# Fitting a nanobody to a bacterial zinc-binding protein

How does a binder grip a surface that mixes charged side chains, greasy patches and exposed backbone? Polar groups give up water when buried and need partners in return, while nonpolar groups need a close fit. That is the problem posed by this site on a zinc-binding protein from the Terrabacteria group, whose sequence here may be a single domain.

Target: MDDRKVYVIPCSGIGKATASVGREATYRVVEDERPGCADTICLGLLTLGDEEAEAKLQEADVITIDGCAKDCARKNVEASGKPPTISHRVHDYLKEHRDLKPETVLDIGEGGRKLADVIAADIAEEIDELRNECGDPCAGEDE

Starting nanobody: EVQLVESGGGVVQPGGSLRLSCVASRIRVSETNMAWYRQTPGNQRDWLATILDTGTLFYADSVKGRFTVSRDNAKNTVYLQMNSLRPEDTALYYCRDERYLYWGQGTLVTVSS

Backbone model:
Amino acid sequence: MDDRKVYVIPCSGIGKATASVGREATYRVVEDERPGCADTICLGLLTLGDEEAEAKLQEADVITIDGCAKDCARKNVEASGKPPTISHRVHDYLKEHRDLKPETVLDIGEGGRKLADVIAADIAEEIDELRNECGDPCAGEDE
Amino acid sequence: EVQLVESGGGVVQPGGSLRLSCVASRIRVSETNMAWYRQTPGNQRDWLATILDTGTLFYADSVKGRFTVSRDNAKNTVYLQMNSLRPEDTALYYCRDERYLYWGQGTLVTVSS
């Protein structure tokens, strides 16, 4: 059987620094915090109705991160027929961390990077909880 | 410390019906997405259905048209109405809250001739 992944899917938006924070958090989870246990999927594949991408979502827990109130990542996952297991909005984290404001779309700055770290830490814990119910802890990462 | 208690499982013949309940404490089912899963021995838990805090419903293809999720906010309870049951529906059924990721202990459904 394939190793179970948790898919972390950020909003594709390029017009807001908060979308850039969500992508940064996604990369930190997938590459640094939980490599081998987490992965991501291109939202464009879901929009196209790609069969392989949709099958992955049906079999896996999915975490979305949206950078604006349009909730594009959440809505695209819902449109594939299964809602995300967990949905985050970067603005909710900003409310709790007012000193960690991202700067620009291209360079989110120290505040934006720290905000991404906070989000990534939460998602890493959520991944651990989802994986622990199956008794298969994440393999092979430096922590 | 969220607690979820499933009940309503039992033995039924193929074609029969059961209604499962999931009573929650320390969360409000009206403010959290709630999901139903099932598990057979040696297999992963399979997602069956989700009710969003908004009331929107999602079903896995394998149960669509046969299973219905609902909730009663006053009783803080989520239900799974299972109709047209088949032997392959035999499993341990769980609810899960999608905010804190707590599971109940499960309720057993056996569908046999």

All structures and outcomes here are computed, so any effect on binding is a prediction, not a measurement. Numbering runs sequentially along each chain, without an antibody scheme.

At the start, the binder's CDR2 residues Thr50, Leu52 and Phe58 gather around target Pro83, in a loop, and Phe58 also reaches helical Glu78. In CDR3, Arg96 forms a salt bridge with target Asp61, and Leu101 rests against target Leu130. Each step makes substitutions in the binder and is compared with the baseline, the best design so far.

## Step 1: Asp97 to Thr

What happens when CDR3 trades an acid for a small, neutral side chain?

Result: The design ranks higher and becomes the baseline. Neither residue steadily touches the target, but the pose shifts. Binder Asn33 gains a hydrogen bond to target Glu78, Leu52 packs against that same glutamate, and framework Gln44 meets target Cys134, while the Arg96 salt bridge disappears. The benefit therefore seems indirect.

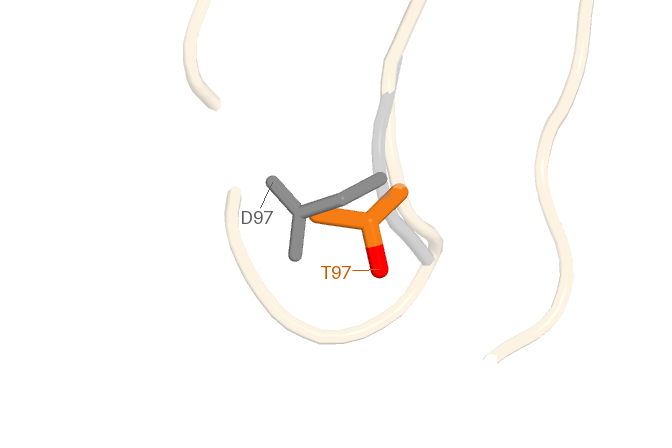
Asp97 to Thr, old binder overlaid on the new pose, with the old side chain gray and the new orange; target residues, blue in these close-ups, are too distant to appear. Only one of the repeated predictions is pictured each time, with dashes for its possible hydrogen bonds; only those that persist from model to model count as bonds in the text.

## Step 2: Thr50 to Val, Leu101 to Tyr

How does the binder take a nonpolar residue in CDR2 together with an aromatic ring in CDR3?

Result: It ranks far lower, with no reliable pose. In the baseline, Thr50 touches target Pro83, and Leu101 nestles among target Ile86, Glu126, Glu129 and Leu130. Tyrosine may be too bulky there, or the threonine hydroxyl may matter; this pair cannot tell us which.

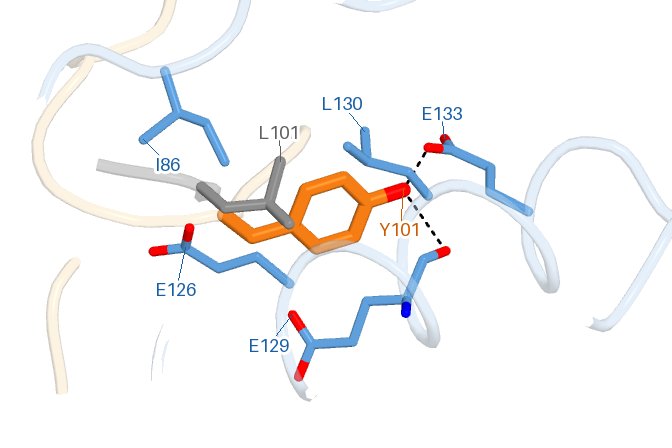
Leu101 to Tyr, with target Ile86, Glu126, Glu129, Leu130 and Glu133.

## Step 3: Thr50 to Ile, Leu52 to Tyr

What if two CDR2 side chains grow?

Result: The pair ranks lower. Ile50 still touches target Pro83, while Tyr52 packs against target Arg74 and Glu78 and hydrogen-bonds to the latter. Binder Arg99 also gains a salt bridge to target Glu96, but Asn33 loses its bond to Glu78. Tyrosine may simply displace an existing partner, so added contacts need not mean progress.

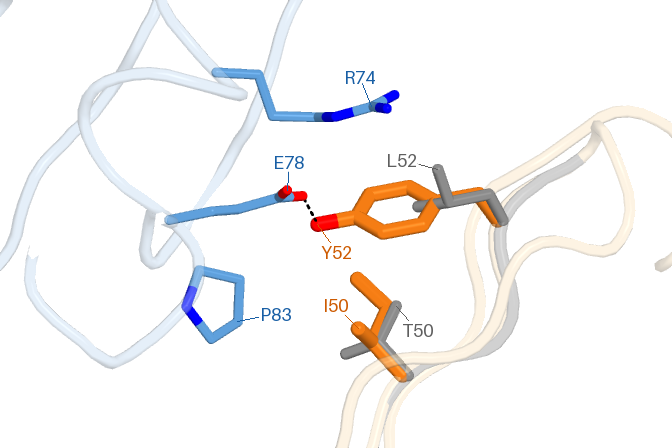
Leu52 to Tyr and Thr50 to Ile, old binder overlaid on the new pose, with target Arg74, Glu78 and Pro83.

## Step 4: Leu52 to Lys, Phe58 to His

Does a more polar CDR2 suit this site?

Result: This version ranks lower. Lys52 forms a salt bridge with target Glu78 but sits near the equally positive Arg74, which may offset the gain. His58 keeps phenylalanine's contact with Glu78 while giving up target Gly81 and Pro83. Binder Asn33, Gln44 and Thr50 lose contacts as well.

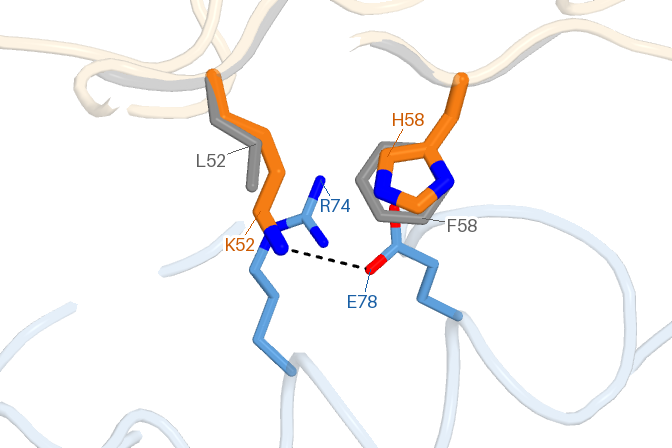
Phe58 to His and Leu52 to Lys, old binder overlaid on the new pose, with target Arg74 and Glu78.

## Step 5: Leu52 to Ile, Arg99 to Lys

What comes of a conservative substitution in each of CDR2 and CDR3?

Result: Together they rank higher, and both enter the baseline. Ile52 packs against target Glu78 as leucine does, and Lys99, like arginine, lies near the positive target Arg89. The news is at target Arg74, which gains a salt bridge from binder Asp53 and a hydrogen bond from Asn33. A subtle resettling of the loops could explain this, though neither substitution can claim it alone.

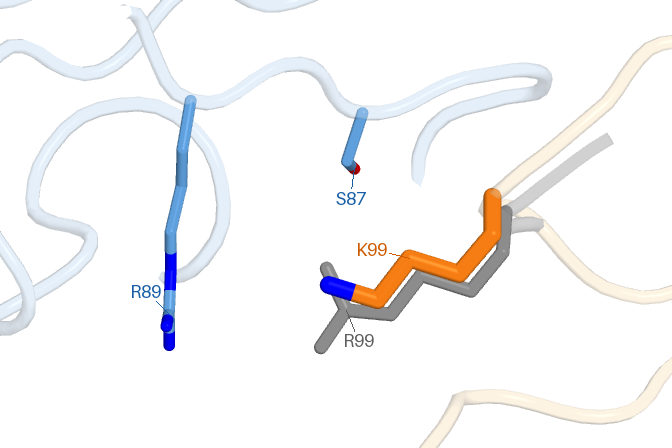
Arg99 to Lys, with target Ser87 and Arg89.

## Step 6: Phe58 to Leu, Arg96 to Gly

What follows when CDR2 loses a ring and CDR3 loses a whole side chain?

Result: The ranking is far lower, and the binder's placement is uncertain. Baseline Phe58 covers target Glu78, Gly81 and Pro83, while Arg96 lies against target Thr85 and hydrogen-bonds to its backbone. Either substitution could be responsible.

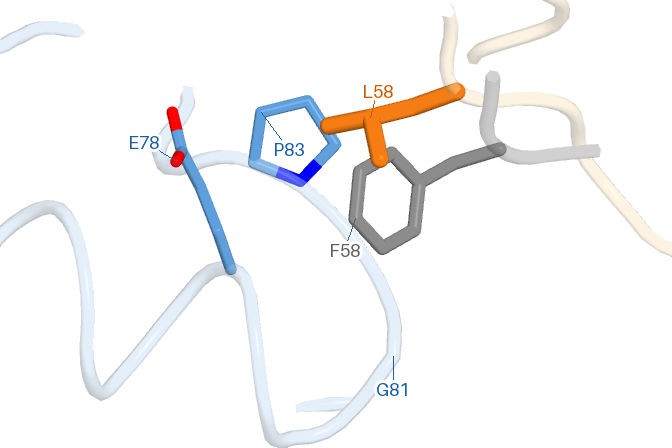
Phe58 to Leu, with target Glu78, Gly81 and Pro83.

## Step 7: Arg96 to Gly, Glu98 to Asp

And if that glycine is paired with a shorter acid in CDR3?

Result: This combination ranks higher and is carried forward. Gly96 gives up the Thr85 contacts. Asp98 keeps glutamate's backbone-to-backbone hydrogen bond with target Ser87 and adds another hydrogen bond to that strand residue, plausibly because the shorter acid is better positioned.

Binder Ile52 now reaches target Pro83, and Gln44 meets target Arg4. Lys99 no longer crowds target Arg89, though Asn33 lets go of Arg74. Since glycine is acceptable here, suspicion in step 6 falls on Leu58.

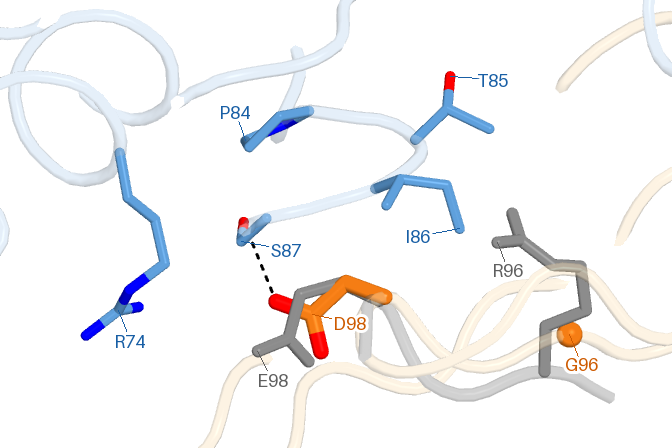
Glu98 to Asp and Arg96 to Gly, with target Arg74, Pro84, Thr85, Ile86 and Ser87.

## Step 8: Phe58 to Thr, Thr97 to Tyr

Can aromatic bulk move from CDR2 to CDR3?

Result: The variant ranks far lower and yields no dependable pose. Threonine offers much less surface than Phe58 to the target loop. Thr97 only grazes target Thr85 and Ile86, and whether tyrosine fits in its place remains unknown.

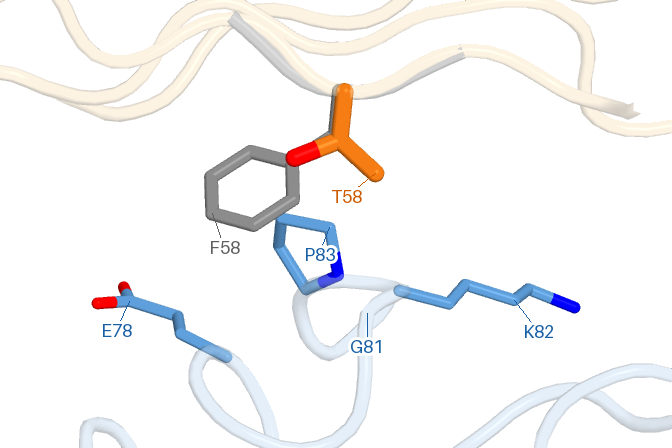
Phe58 to Thr, overlaid on the earlier design's pose, with target Glu78, Gly81, Lys82 and Pro83.

## Step 9: Asp53 to Pro, Phe58 to Met

How does CDR2 fare with a rigid proline and a flexible methionine?

Result: Far lower is where it ranks, without a trustworthy pose. Proline cannot supply Asp53's salt bridge to target Arg74 and may distort the loop. Methionine is hydrophobic but lacks the flat face that Phe58 presents to target Pro83.

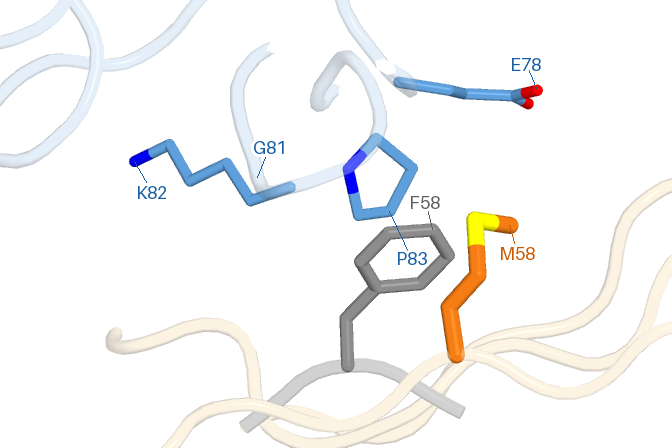
Phe58 to Met, with target Glu78, Gly81, Lys82 and Pro83.

## Step 10: Ile52 to Asp, Asp98 to Val

What if an acid enters CDR2 while another leaves CDR3?

Result: The exchange ranks far lower. Asp52 loses isoleucine's packing on target Glu78 and Pro83 and puts a negative charge beside the glutamate. Val98 keeps the backbone bond to target Ser87 and packs along Thr85 to Ser87, but cannot make aspartate's additional hydrogen bond. Repulsion and that lost bond probably outweigh the new packing, which includes binder Trp47 on Pro83.

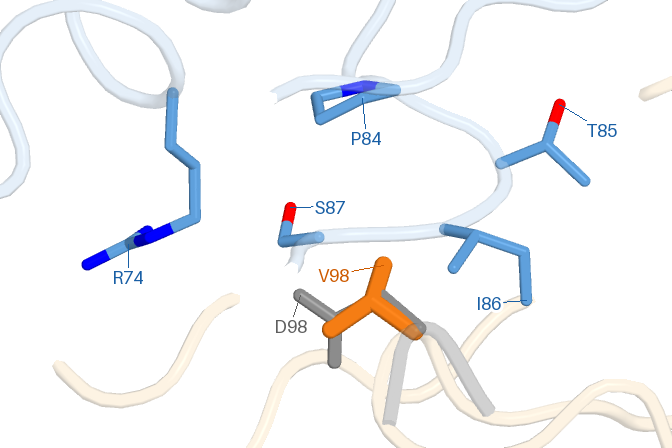
Asp98 to Val, with target Arg74, Pro84, Thr85, Ile86 and Ser87.

## Step 11: Asp53 to Asn, Phe58 to Asn

Are neutral amides a match for these two CDR2 positions?

Result: They rank far lower, leaving the pose unresolved. Asn53 keeps aspartate's shape without the charge that pairs with target Arg74, and Asn58 offers a small polar group in place of a broad ring. Both may contribute.

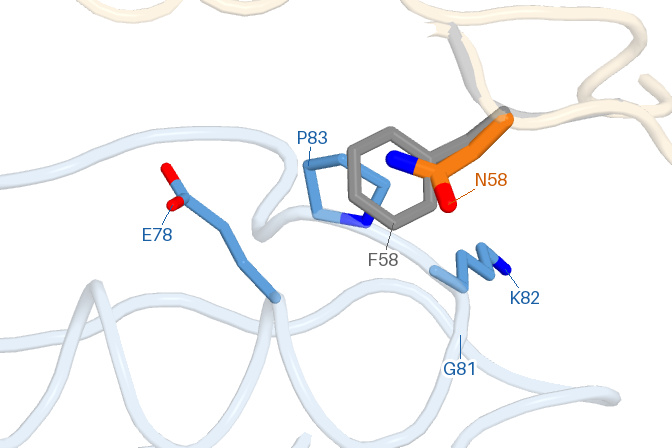
Phe58 to Asn, overlaid on the earlier design's pose, with target Glu78, Gly81, Lys82 and Pro83.

## Step 12: Asn33 to Ala, Asp53 to Lys

What is the effect of trimming a CDR1 side chain and reversing a CDR2 charge?

Result: The design ranks far lower, and no convincing pose emerges. Alanine cannot make Asn33's hydrogen bond to target Glu78, and Lys53 would bring positive charge toward target Arg74. Polar pairing with this helix seems important, although the two effects are not separated.

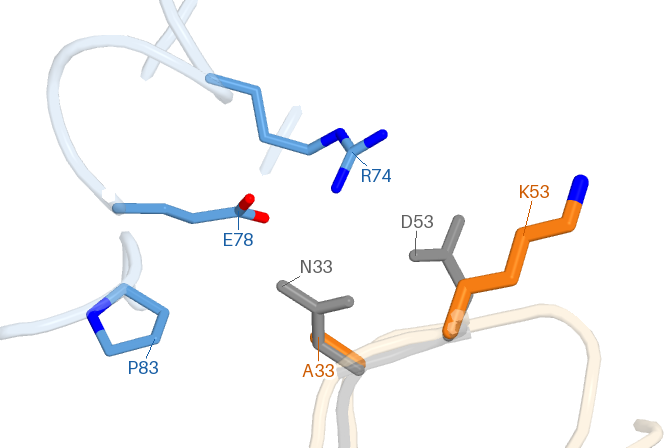
Asn33 to Ala and Asp53 to Lys, overlaid on the earlier design's pose, with target Arg74, Glu78 and Pro83.

## Step 13: Phe58 to Thr

What does threonine do here on its own?

Result: Alone, it ranks far lower. Where phenylalanine spans target Glu78, Gly81 and Pro83, Thr58 merely brushes Gly81. This isolates position 58 and suggests that the lost coverage could suffice to explain step 8.

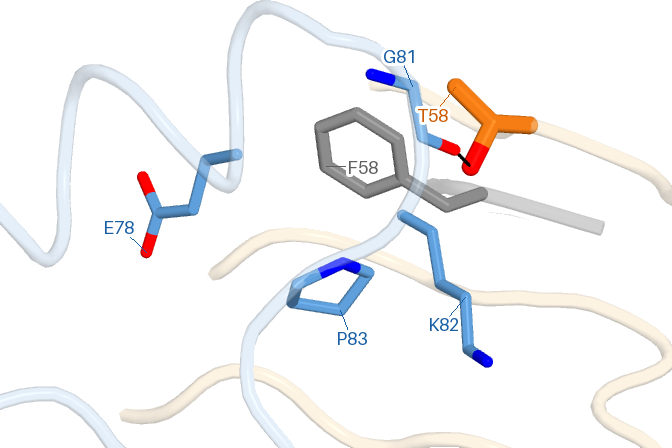
Phe58 to Thr, with target Glu78, Gly81, Lys82 and Pro83.

## Step 14: Phe58 to Tyr

Does a hydroxyl on the ring make a difference?

Result: The two rank about level, so the baseline keeps Phe58. Tyrosine covers the same target residues, Glu78, Gly81 and Pro83. The shared ring appears to do the work, with no evident gain from the hydroxyl.

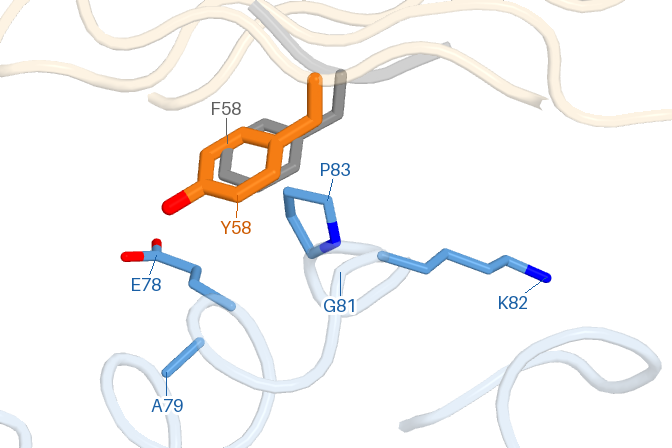
Phe58 to Tyr, with target Glu78, Ala79, Gly81, Lys82 and Pro83.

## Step 15: Asp53 to Asn, Phe58 to Leu

How does CDR2 respond to an amide paired with a branched hydrocarbon?

Result: This pairing ranks far lower, with no credible pose. It removes both the charge facing target Arg74 and the ring over target Pro83. As in step 6, leucine's hydrophobicity may not replace an aromatic face, but Asn53 could share the blame.

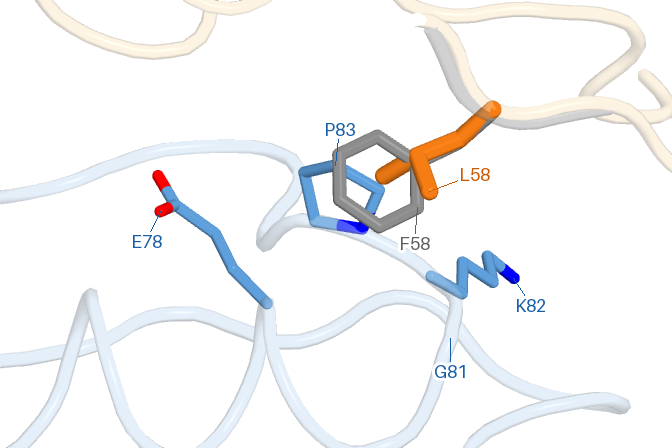
Phe58 to Leu, overlaid on the earlier design's pose, with target Glu78, Gly81, Lys82 and Pro83.

## What this target wants

The best design is the baseline from step 7, carrying Leu52 to Ile, Arg96 to Gly, Asp97 to Thr, Glu98 to Asp and Arg99 to Lys. It ranks far higher than the start, and its interface is predicted with confidence.

Final nanobody: EVQLVESGGGVVQPGGSLRLSCVASRIRVSETNMAWYRQTPGNQRDWLATIIDTGTLFYADSVKGRFTVSRDNAKNTVYLQMNSLRPEDTALYYCGTDKYLYWGQGTLVTVSS

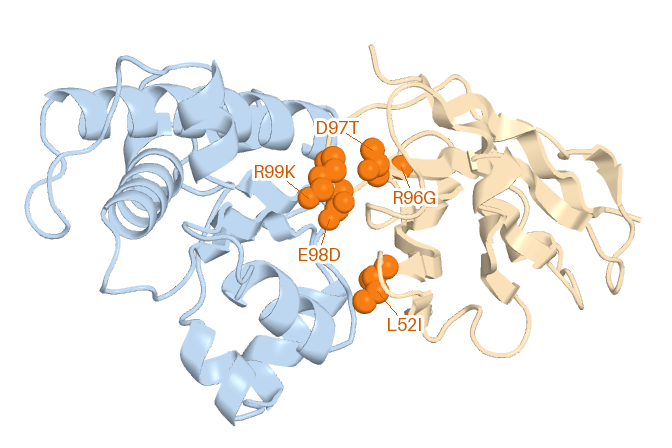
The whole final complex, target pale blue and binder pale orange, with side chains that differ from the start as orange spheres.

The predictions most clearly favor a six-membered aromatic ring, Phe or Tyr, at binder position 58, lying across target Glu78, Gly81 and Pro83. Beside it they favor compact packing from Thr50 and Ile52, a hydrogen-bond donor at 33 for target Glu78, and an acid at 53 for target Arg74.

In CDR3, they favor a short acid at 98 against target Ser87, accompanied by Gly96 and Thr97, and Leu101 between target Ile86 and the helix bearing Leu130. Framework Gln44, against target Asp2 and Arg4, and Trp47, against target Lys82, complete the modelled interface but are never varied.

The predictions argue against shrinking position 58 and, less firmly because the evidence comes from paired substitutions, against charge or tyrosine at 52, removing the acid at 53 or 98, and enlarging 101.